The target is a Fis family transcriptional regulator from Burkholderiaceae, possibly a single domain of the full protein. The site is a largely helical surface bordered by loops, and the binder is a 94-residue minibinder. All structures and effects on binding described here are computed, and none is measured.

Target sequence: MLLPLPASSAREVSLANHLTFAACKRDGSAHLVNELIRLVYVTFYVQEAGYGETDLIVYSRAEAALERCLGRAESGGVWQIEPQDAGLFEEILRQADRQLERAPCHRLFEARERVERFARSSRQSPLPSLTPED

Starting binder sequence: MNLKDYFSEKQRREALEELLQELIDVAEASGNPELADALRSLKEEAEDMDKDELGEWIIIASAWQWYFLVKGIDEITREDFLEFIKRYKERLAR

The two are predicted to dock like this:
Amino acid sequence: MLLPLPASSAREVSLANHLTFAACKRDGSAHLVNELIRLVYVTFYVQEAGYGETDLIVYSRAEAALERCLGRAESGGVWQIEPQDAGLFEEILRQADRQLERAPCHRLFEARERVERFARSSRQSPLPSLTPED
Amino acid sequence: MNLKDYFSEKQRREALEELLQELIDVAEASGNPELADALRSLKEEAEDMDKDELGEWIIIASAWQWYFLVKGIDEITREDFLEFIKRYKERLAR
Repeated sequence: MLLPLPASSAREVSLANHLTFAACKRDGSAHLVNELIRLVYVTFYVQEAGYGETDLIVYSRAEAALERCLGRAESGGVWQIEPQDAGLFEEILRQADRQLERAPCHRLFEARERVERFARSSRQSPLPSLTPED
Repeated sequence: MNLKDYFSEKQRREALEELLQELIDVAEASGNPELADALRSLKEEAEDMDKDELGEWIIIASAWQWYFLVKGIDEITREDFLEFIKRYKERLAR
């Protein structure tokens, strides 16, 4: 638990993350978008624990992009991340891959537990309050 | 973005059923039919879950998905999985 994940496990998690994002760029689903939301928040929590340097505005903008995606899905049934937002998720995926390589296992499990606690709470977001980009 | 604020009951049922089916498929491909059977039983229960139960089970199943990727689904024992199920069903009964 004090060491990073074995390389084979890290590769499986990375592949799953990248496949989820790839599906959401083209033809997602409620399940896949939910998994992408979880990815953003887990990556933020691992960074908050000391593993990562992605600008906080990237996480905030990715969250906003997912909110727009959910709004479109509610009205028209389309679960797709817009092309203009893809770069945000690519940056978060690169950070997540670095975390899988470098962060001790117990930090990854702790971040996952924080996402679970957030999901059971009444909070709307785990991210610090930032001014949204217009 | 909390699932509680954004997903309708229909969307939650679809998300949970899709997630469980993915776990079932991976369990079978990994040679763990007992795990696959347990997951099928849970997927059948989803048909009778209300919106709050669906939301809780999505959280639980998403946590299992990550755990299964890390540990290797072929190494999840039947006893490990039954303990997971028991623990979460006790939570839902509270």

The starting design meets the site mainly through its N-terminal loop and helices 1 and 3, and serves as the initial running best. Every replacement is made in the binder, on the running best of the moment.

The Asp5→Lys variant's predicted affinity rises above the starting design's. Asp5, in the N-terminal loop, only grazes target Gln124, and lysine has no stable contact, so any benefit is presumably indirect. Nearby, binder Leu3 gains packing on target Ile37. Lys5 is carried forward.

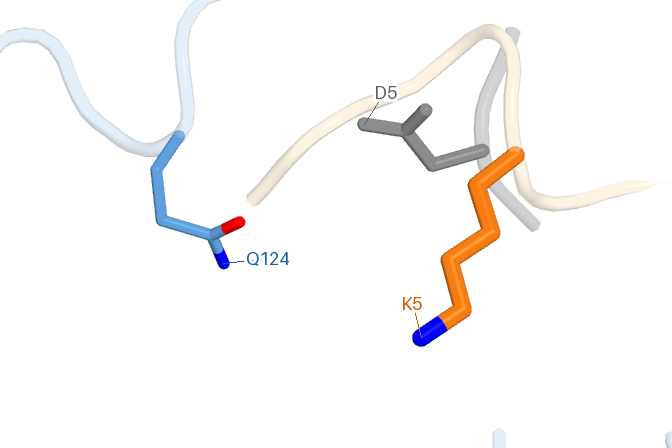
Asp5→Lys near target Gln124, with the old side chain gray, the new one orange and target residues blue. Throughout, dashed lines are the polar contacts of just the one model drawn; the description keeps to bonds found in a majority of the models.

With Met1→Ile and Glu56→Lys in place, the binder is predicted to underperform the running best by a wide margin. Isoleucine preserves the N-terminal contacts with target Ile37, Leu66, Glu67 and Leu70. In helix 3, however, Glu56 forms a salt bridge with target Arg120, which lysine abandons. The charge reversal is the likelier cause, although it is not tested alone.

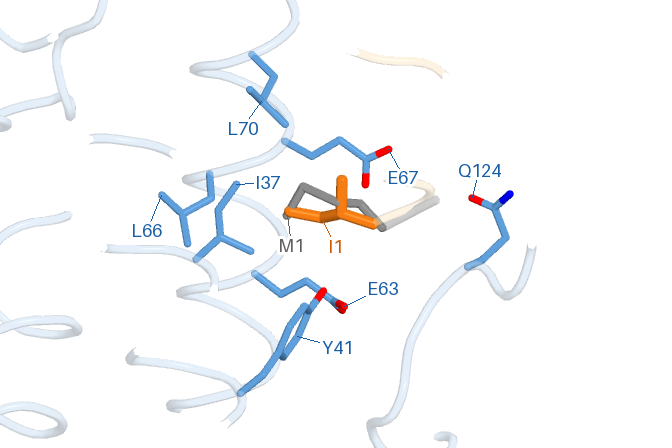
Met1→Ile with target Ile37, Tyr41, Leu66, Glu67 and Leu70.

When Leu69→Phe is introduced, the modelled complex is weaker. Leu69 in helix 3 packs against target Val13, and phenylalanine keeps that contact while also reaching target Ala16. The contacts do not explain the decline.

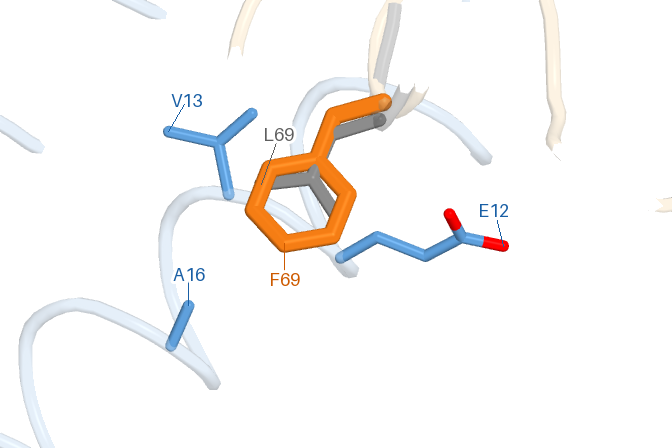
Leu69→Phe with target Glu12, Val13 and Ala16.

The Ser62→Asp variant's predicted affinity sinks far below the running best. Ser62 in helix 3 hydrogen bonds to target Glu35 and Arg38. Aspartate trades these bonds for one to target Asn34 and places a negative charge beside Glu35. A neutral hydroxyl can partner both acid and base, which probably suits this mixed patch better than a carboxylate does.

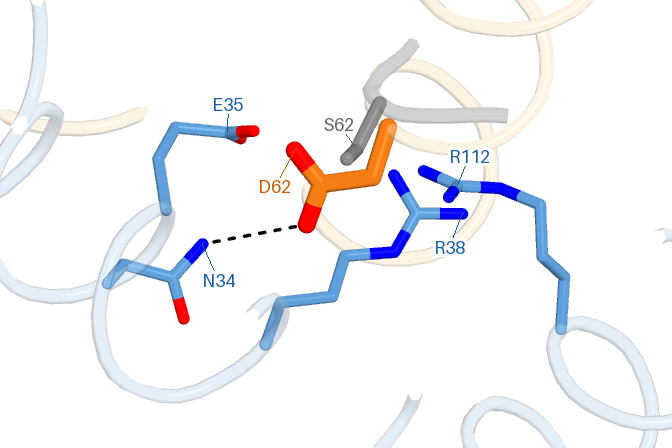
Ser62→Asp with target Asn34, Glu35, Arg38 and Arg112.

With Lys4→Phe and Ala63→Glu in place, the binder appears, in the prediction, to outbind the running best. Lys4 in the loop hydrogen bonds to the backbone of target Arg120, whereas phenylalanine settles among target Asn34, Ile37, Arg38, Tyr41, Val115, Phe118 and Ala119, a largely hydrophobic pocket. In helix 3, Ala63 scarcely reaches target Glu116; glutamate forms salt bridges with target Arg38 and Arg112, despite lying near that acid. Burial and charge pairing may both contribute, and both replacements are carried forward.

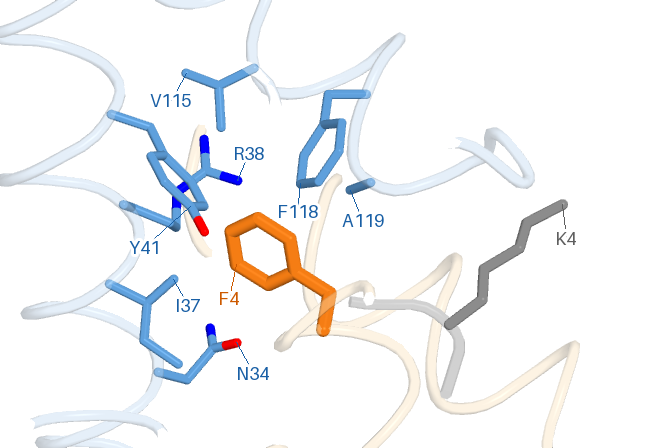
Lys4→Phe with target Ile37, Tyr41, Val115 and Phe118, the old binder overlaid on the new pose.

When Phe4→Leu and Glu22→Tyr are introduced, the predicted complex is weaker. Leucine stays in the pocket but no longer reaches target Asn34, Tyr41 or Val115. In helix 1, tyrosine loses the hydrogen bond and packing that Glu22 makes with target His31. This variant alone cannot show which loss matters.

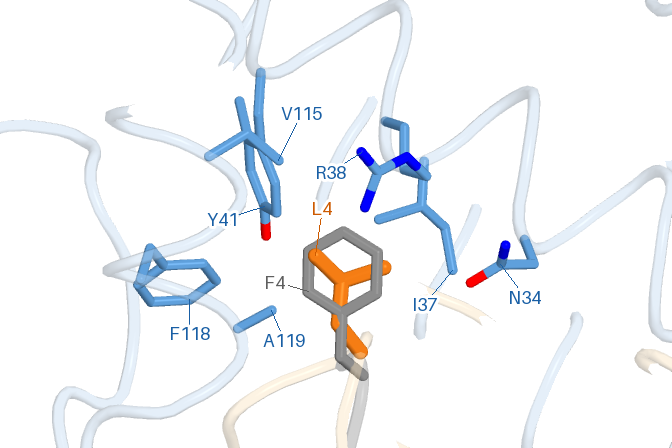
Phe4→Leu with target Asn34, Ile37, Tyr41, Val115 and Phe118.

The Trp66→Phe variant's computed affinity stays about level with the running best, and Trp66 remains. Both rings pack from helix 3 against target Phe109 and Arg112, with phenylalanine exchanging target Leu108 for Val13. The smaller aromatic seems sufficient for this surface.

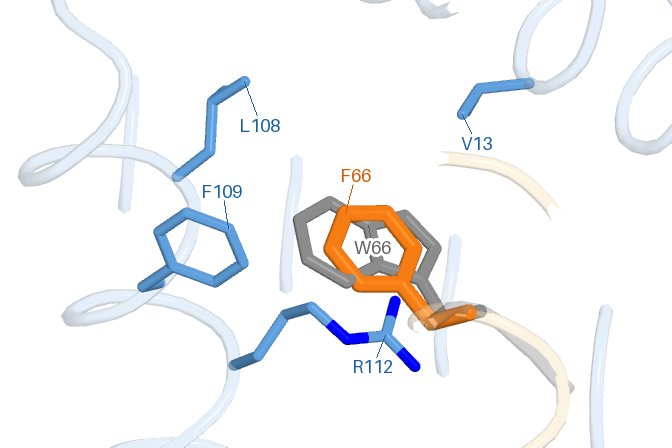
Trp66→Phe with target Val13, Leu108, Phe109 and Arg112.

With Val70→Ala in place, the binder is expected to roughly match the running best, so valine stays. Alanine in helix 3 still packs on target Leu5, and the hydrogen bond to target Ser9 survives because it uses the binder's backbone. Binder Glu63 loses its salt bridge to target Arg38 at no evident cost.

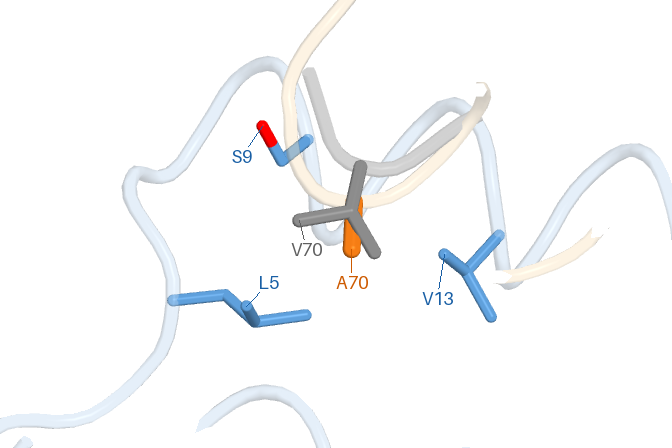
Val70→Ala with target Leu5, Ser9 and Val13.

When Asp48→Thr is introduced, the modelled complex is essentially no different in strength. Neither residue makes steady contact with the target from this helix 2 position, which probably explains the indifference. Asp48 is retained.

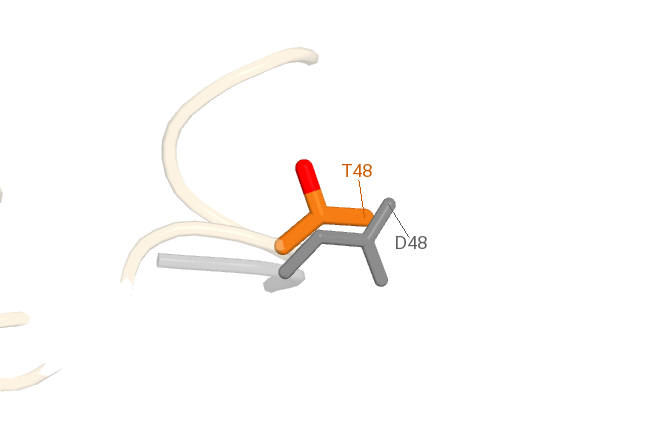
Asp48→Thr, with no target residue close enough to be drawn.

The Phe7→Val variant's predicted affinity falls below the running best. Phe7 in the loop spans target Ala30, Asn34, Ile37, Leu70 and Trp79, while valine only brushes Leu70. The short side chain plausibly leaves this patch uncovered, with nothing gained elsewhere to compensate.

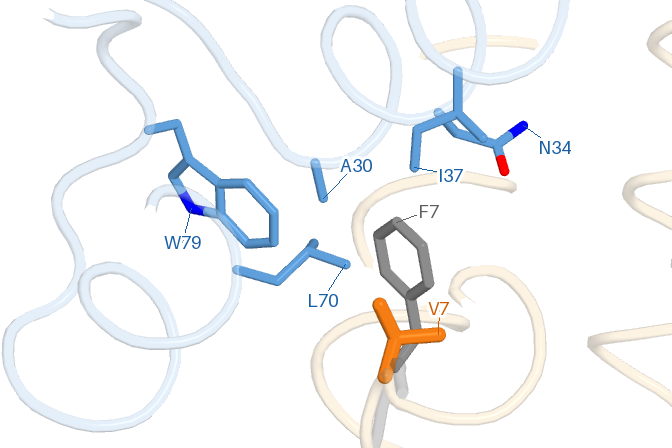
Phe7→Val with target Ala30, Asn34, Ile37, Leu70 and Trp79.

With Asn2→Gln in place, the binder appears to match the running best in predicted affinity, and Asn2 stays. Both amides hydrogen bond from the loop to the backbone of target Phe118, Ser121 and Arg123. Glutamine adds packing on target Ala119, but the shared amide seems to matter more than its reach.

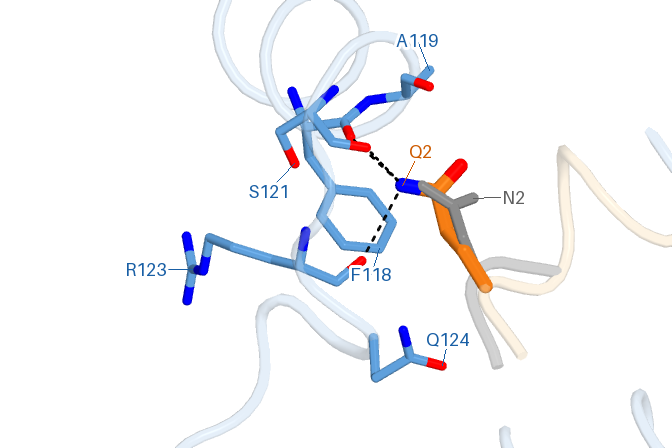
Asn2→Gln with target Phe118, Ala119, Ser121, Arg123 and Gln124.

When Phe7→Ile and Glu63→Arg are introduced, the computed complex is about as tight as before, and neither is kept. Of the target residues that Phe7 covers, isoleucine retains only Trp79. Arginine gives up the salt bridges to target Arg38 and Arg112 for one to target Glu116, though it approaches target Arg120. New contacts, including binder Tyr67 on target Phe109, may offset the lost packing. Position 63 faces both charges and apparently can pair with either.

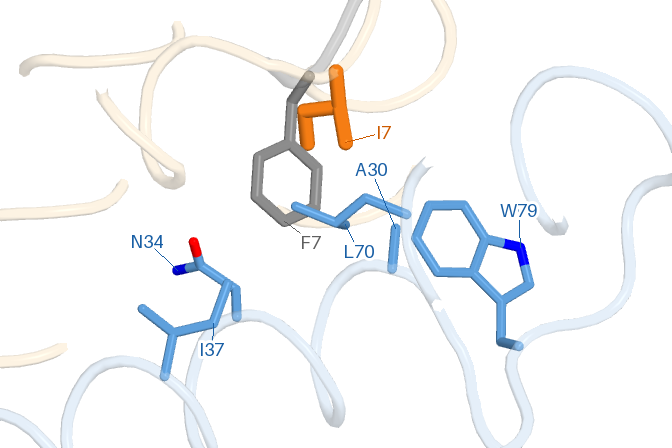
Phe7→Ile with target Ala30, Asn34, Ile37, Leu70 and Trp79.

The Gln11→Asn variant's predicted affinity holds level with the running best, leaving Gln11 in place. Both residues pack from helix 1 against target Trp79. Asparagine adds a hydrogen bond to target Glu74, which may be worth little if water competes for it.

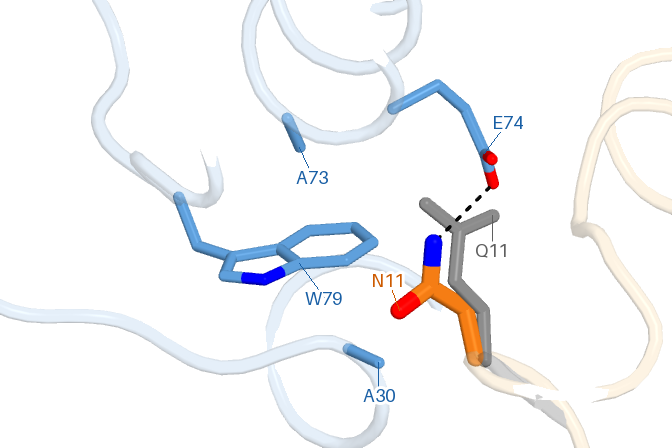
Gln11→Asn with target Glu74 and Trp79.

With Glu18→Ala and Arg91→Lys in place, the binder is predicted to underperform the running best. Alanine in helix 1 keeps the packing on target His31 but cannot make Glu18's hydrogen bond to target Ser29. In helix 4, lysine removes a close approach between binder Arg91 and target Arg120, which should if anything help. The missing hydrogen bond is therefore the more plausible cause.

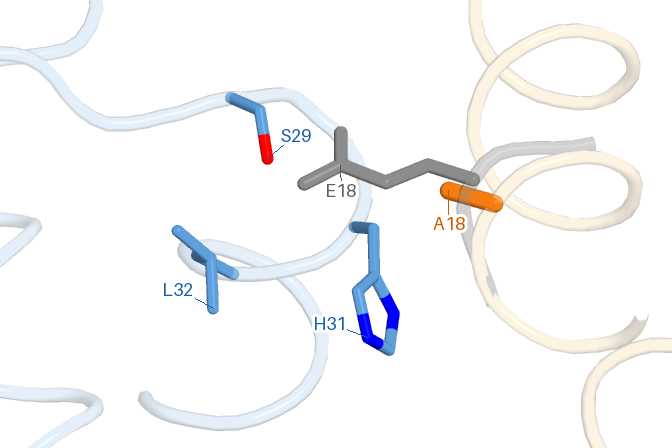
Glu18→Ala with target Ser29, His31 and Leu32.

When Ala15→Pro and Val70→Leu are introduced, the modelled complex is much weaker. Ala15 in helix 1 packs on target Ala30 and His31, and proline keeps only His31. Binder Glu18, Leu19 and Glu22 also lose contacts with target Ser29 or His31, consistent with proline disturbing the helix. Leucine reaches target Met1 and Phe109 as well as Leu5, but loses the backbone hydrogen bond to target Ser9. Either replacement could be responsible.

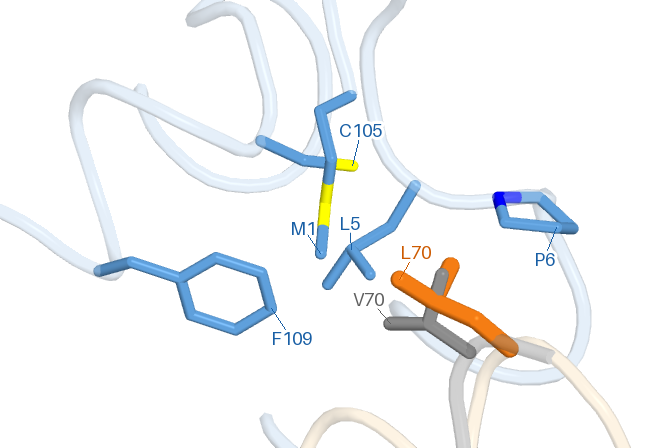
Val70→Leu with target Met1, Leu5 and Phe109, the old binder overlaid on the new pose.

The variant combining Met1→Ser, Gln65→Arg and Tyr88→Gln rises above the running best in predicted affinity. In helix 3, Gln65 only skims target His31 and Glu35, whereas arginine forms a salt bridge with Glu35 and a hydrogen bond to target Thr20. Serine loses the backbone hydrogen bond from binder Met1 to target Gln124, and position 88 in helix 4 has no stable contact before or after. Arg65 offers the clearest explanation, though it is not isolated. All three are carried forward.

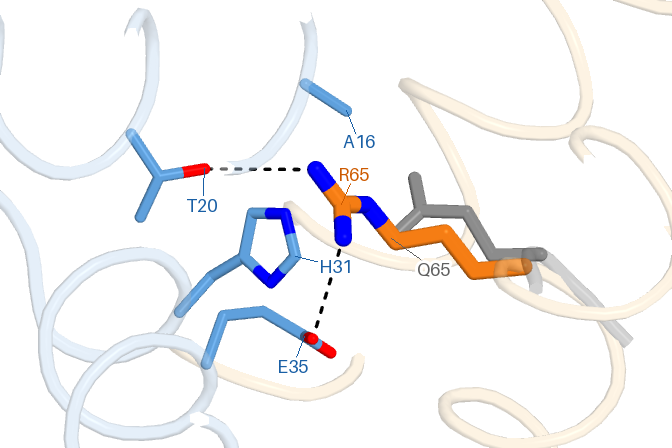
Gln65→Arg with target Ala16, Thr20, His31 and Glu35.

With Phe4→Leu and Glu18→Gln in place, the binder is expected to match the running best, and neither is adopted. Leucine again misses target Tyr41 and Val115. Glutamine preserves the hydrogen bond to target Ser29 and adds one to the backbone of target His31. Unless these effects cancel, leucine is adequate in the pocket, which points to Glu22→Tyr as the liability in the earlier pairing.

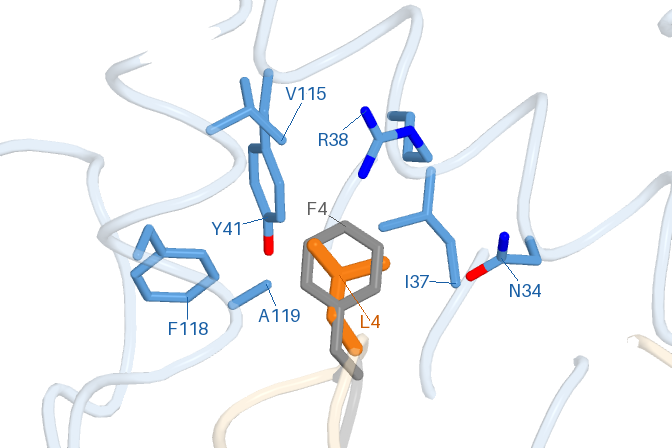
Phe4→Leu with target Ile37, Arg38, Tyr41, Val115 and Phe118.

When Leu3→Tyr and Glu18→Ser are introduced, the predicted complex is weaker. Leu3 in the loop packs on target Ile37, Glu67 and Leu70. Tyrosine keeps Ile37 but leaves the others for target Tyr41, and binder Phe4 loses its own contact with Ile37. Serine hydrogen bonds to target His31 instead of Ser29. Both disturbed loop packing and the lost bond to Ser29 could contribute.

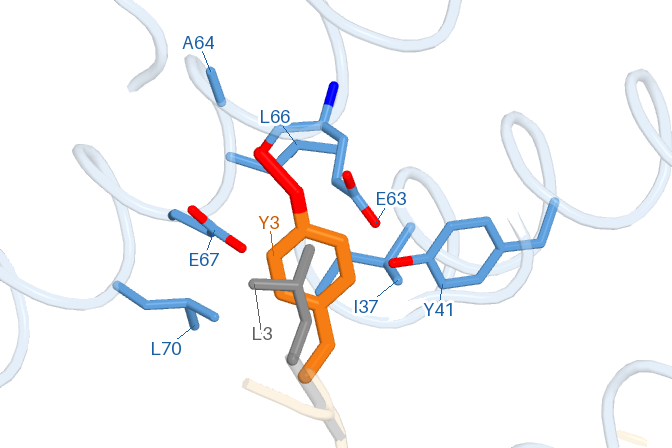
Leu3→Tyr with target Ile37, Tyr41, Glu67 and Leu70.

The best design overall carries Met1→Ser, Lys4→Phe, Asp5→Lys, Ala63→Glu, Gln65→Arg and Tyr88→Gln. It is predicted to bind far better than the starting design, with a confidently modelled interface.

Final binder sequence: SNLFKYFSEKQRREALEELLQELIDVAEASGNPELADALRSLKEEAEDMDKDELGEWIIIASEWRWYFLVKGIDEITREDFLEFIKRQKERLAR

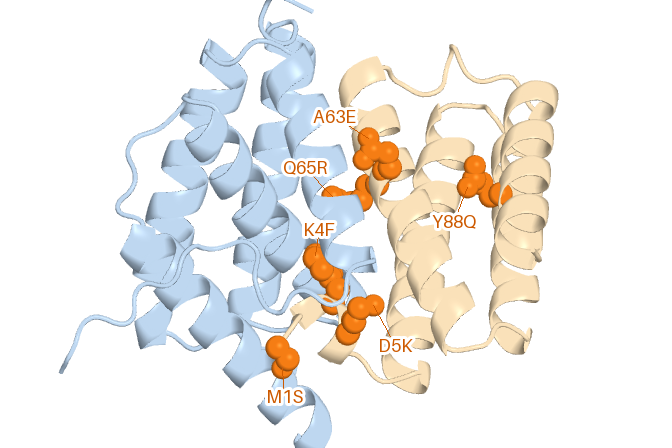
The final complex, with the target pale blue, the binder pale orange and side chains that differ from the start as orange spheres.

Against this target, the predictions favor an N-terminal loop with an amide at position 2 for the target backbone around Ser121, and hydrophobic side chains at 3, 4 and 7. Leucine at 3 and phenylalanine at 7 cover target Ile37 and Leu70, while phenylalanine, or possibly leucine, at 4 fills the pocket beside target Phe118. In helix 1, they favor alanine at 15, glutamate or glutamine at 18 to reach target Ser29, and glutamate at 22 for target His31.

In helix 3, the favored pattern follows the target's charges: glutamate at 56 for Arg120, serine at 62 between Glu35 and Arg38, a charged residue at 63 for Arg112 or Glu116, and arginine at 65 for Glu35. An aromatic at 66, leucine at 69 and a small nonpolar residue at 70 complete the packing.

The predictions disfavor aspartate at 62, valine at 7 and phenylalanine at 69. Lysine at 56, proline at 15, leucine at 70, tyrosine at 3 or 22, and short side chains at 18 also look best avoided, although each appears only alongside another replacement.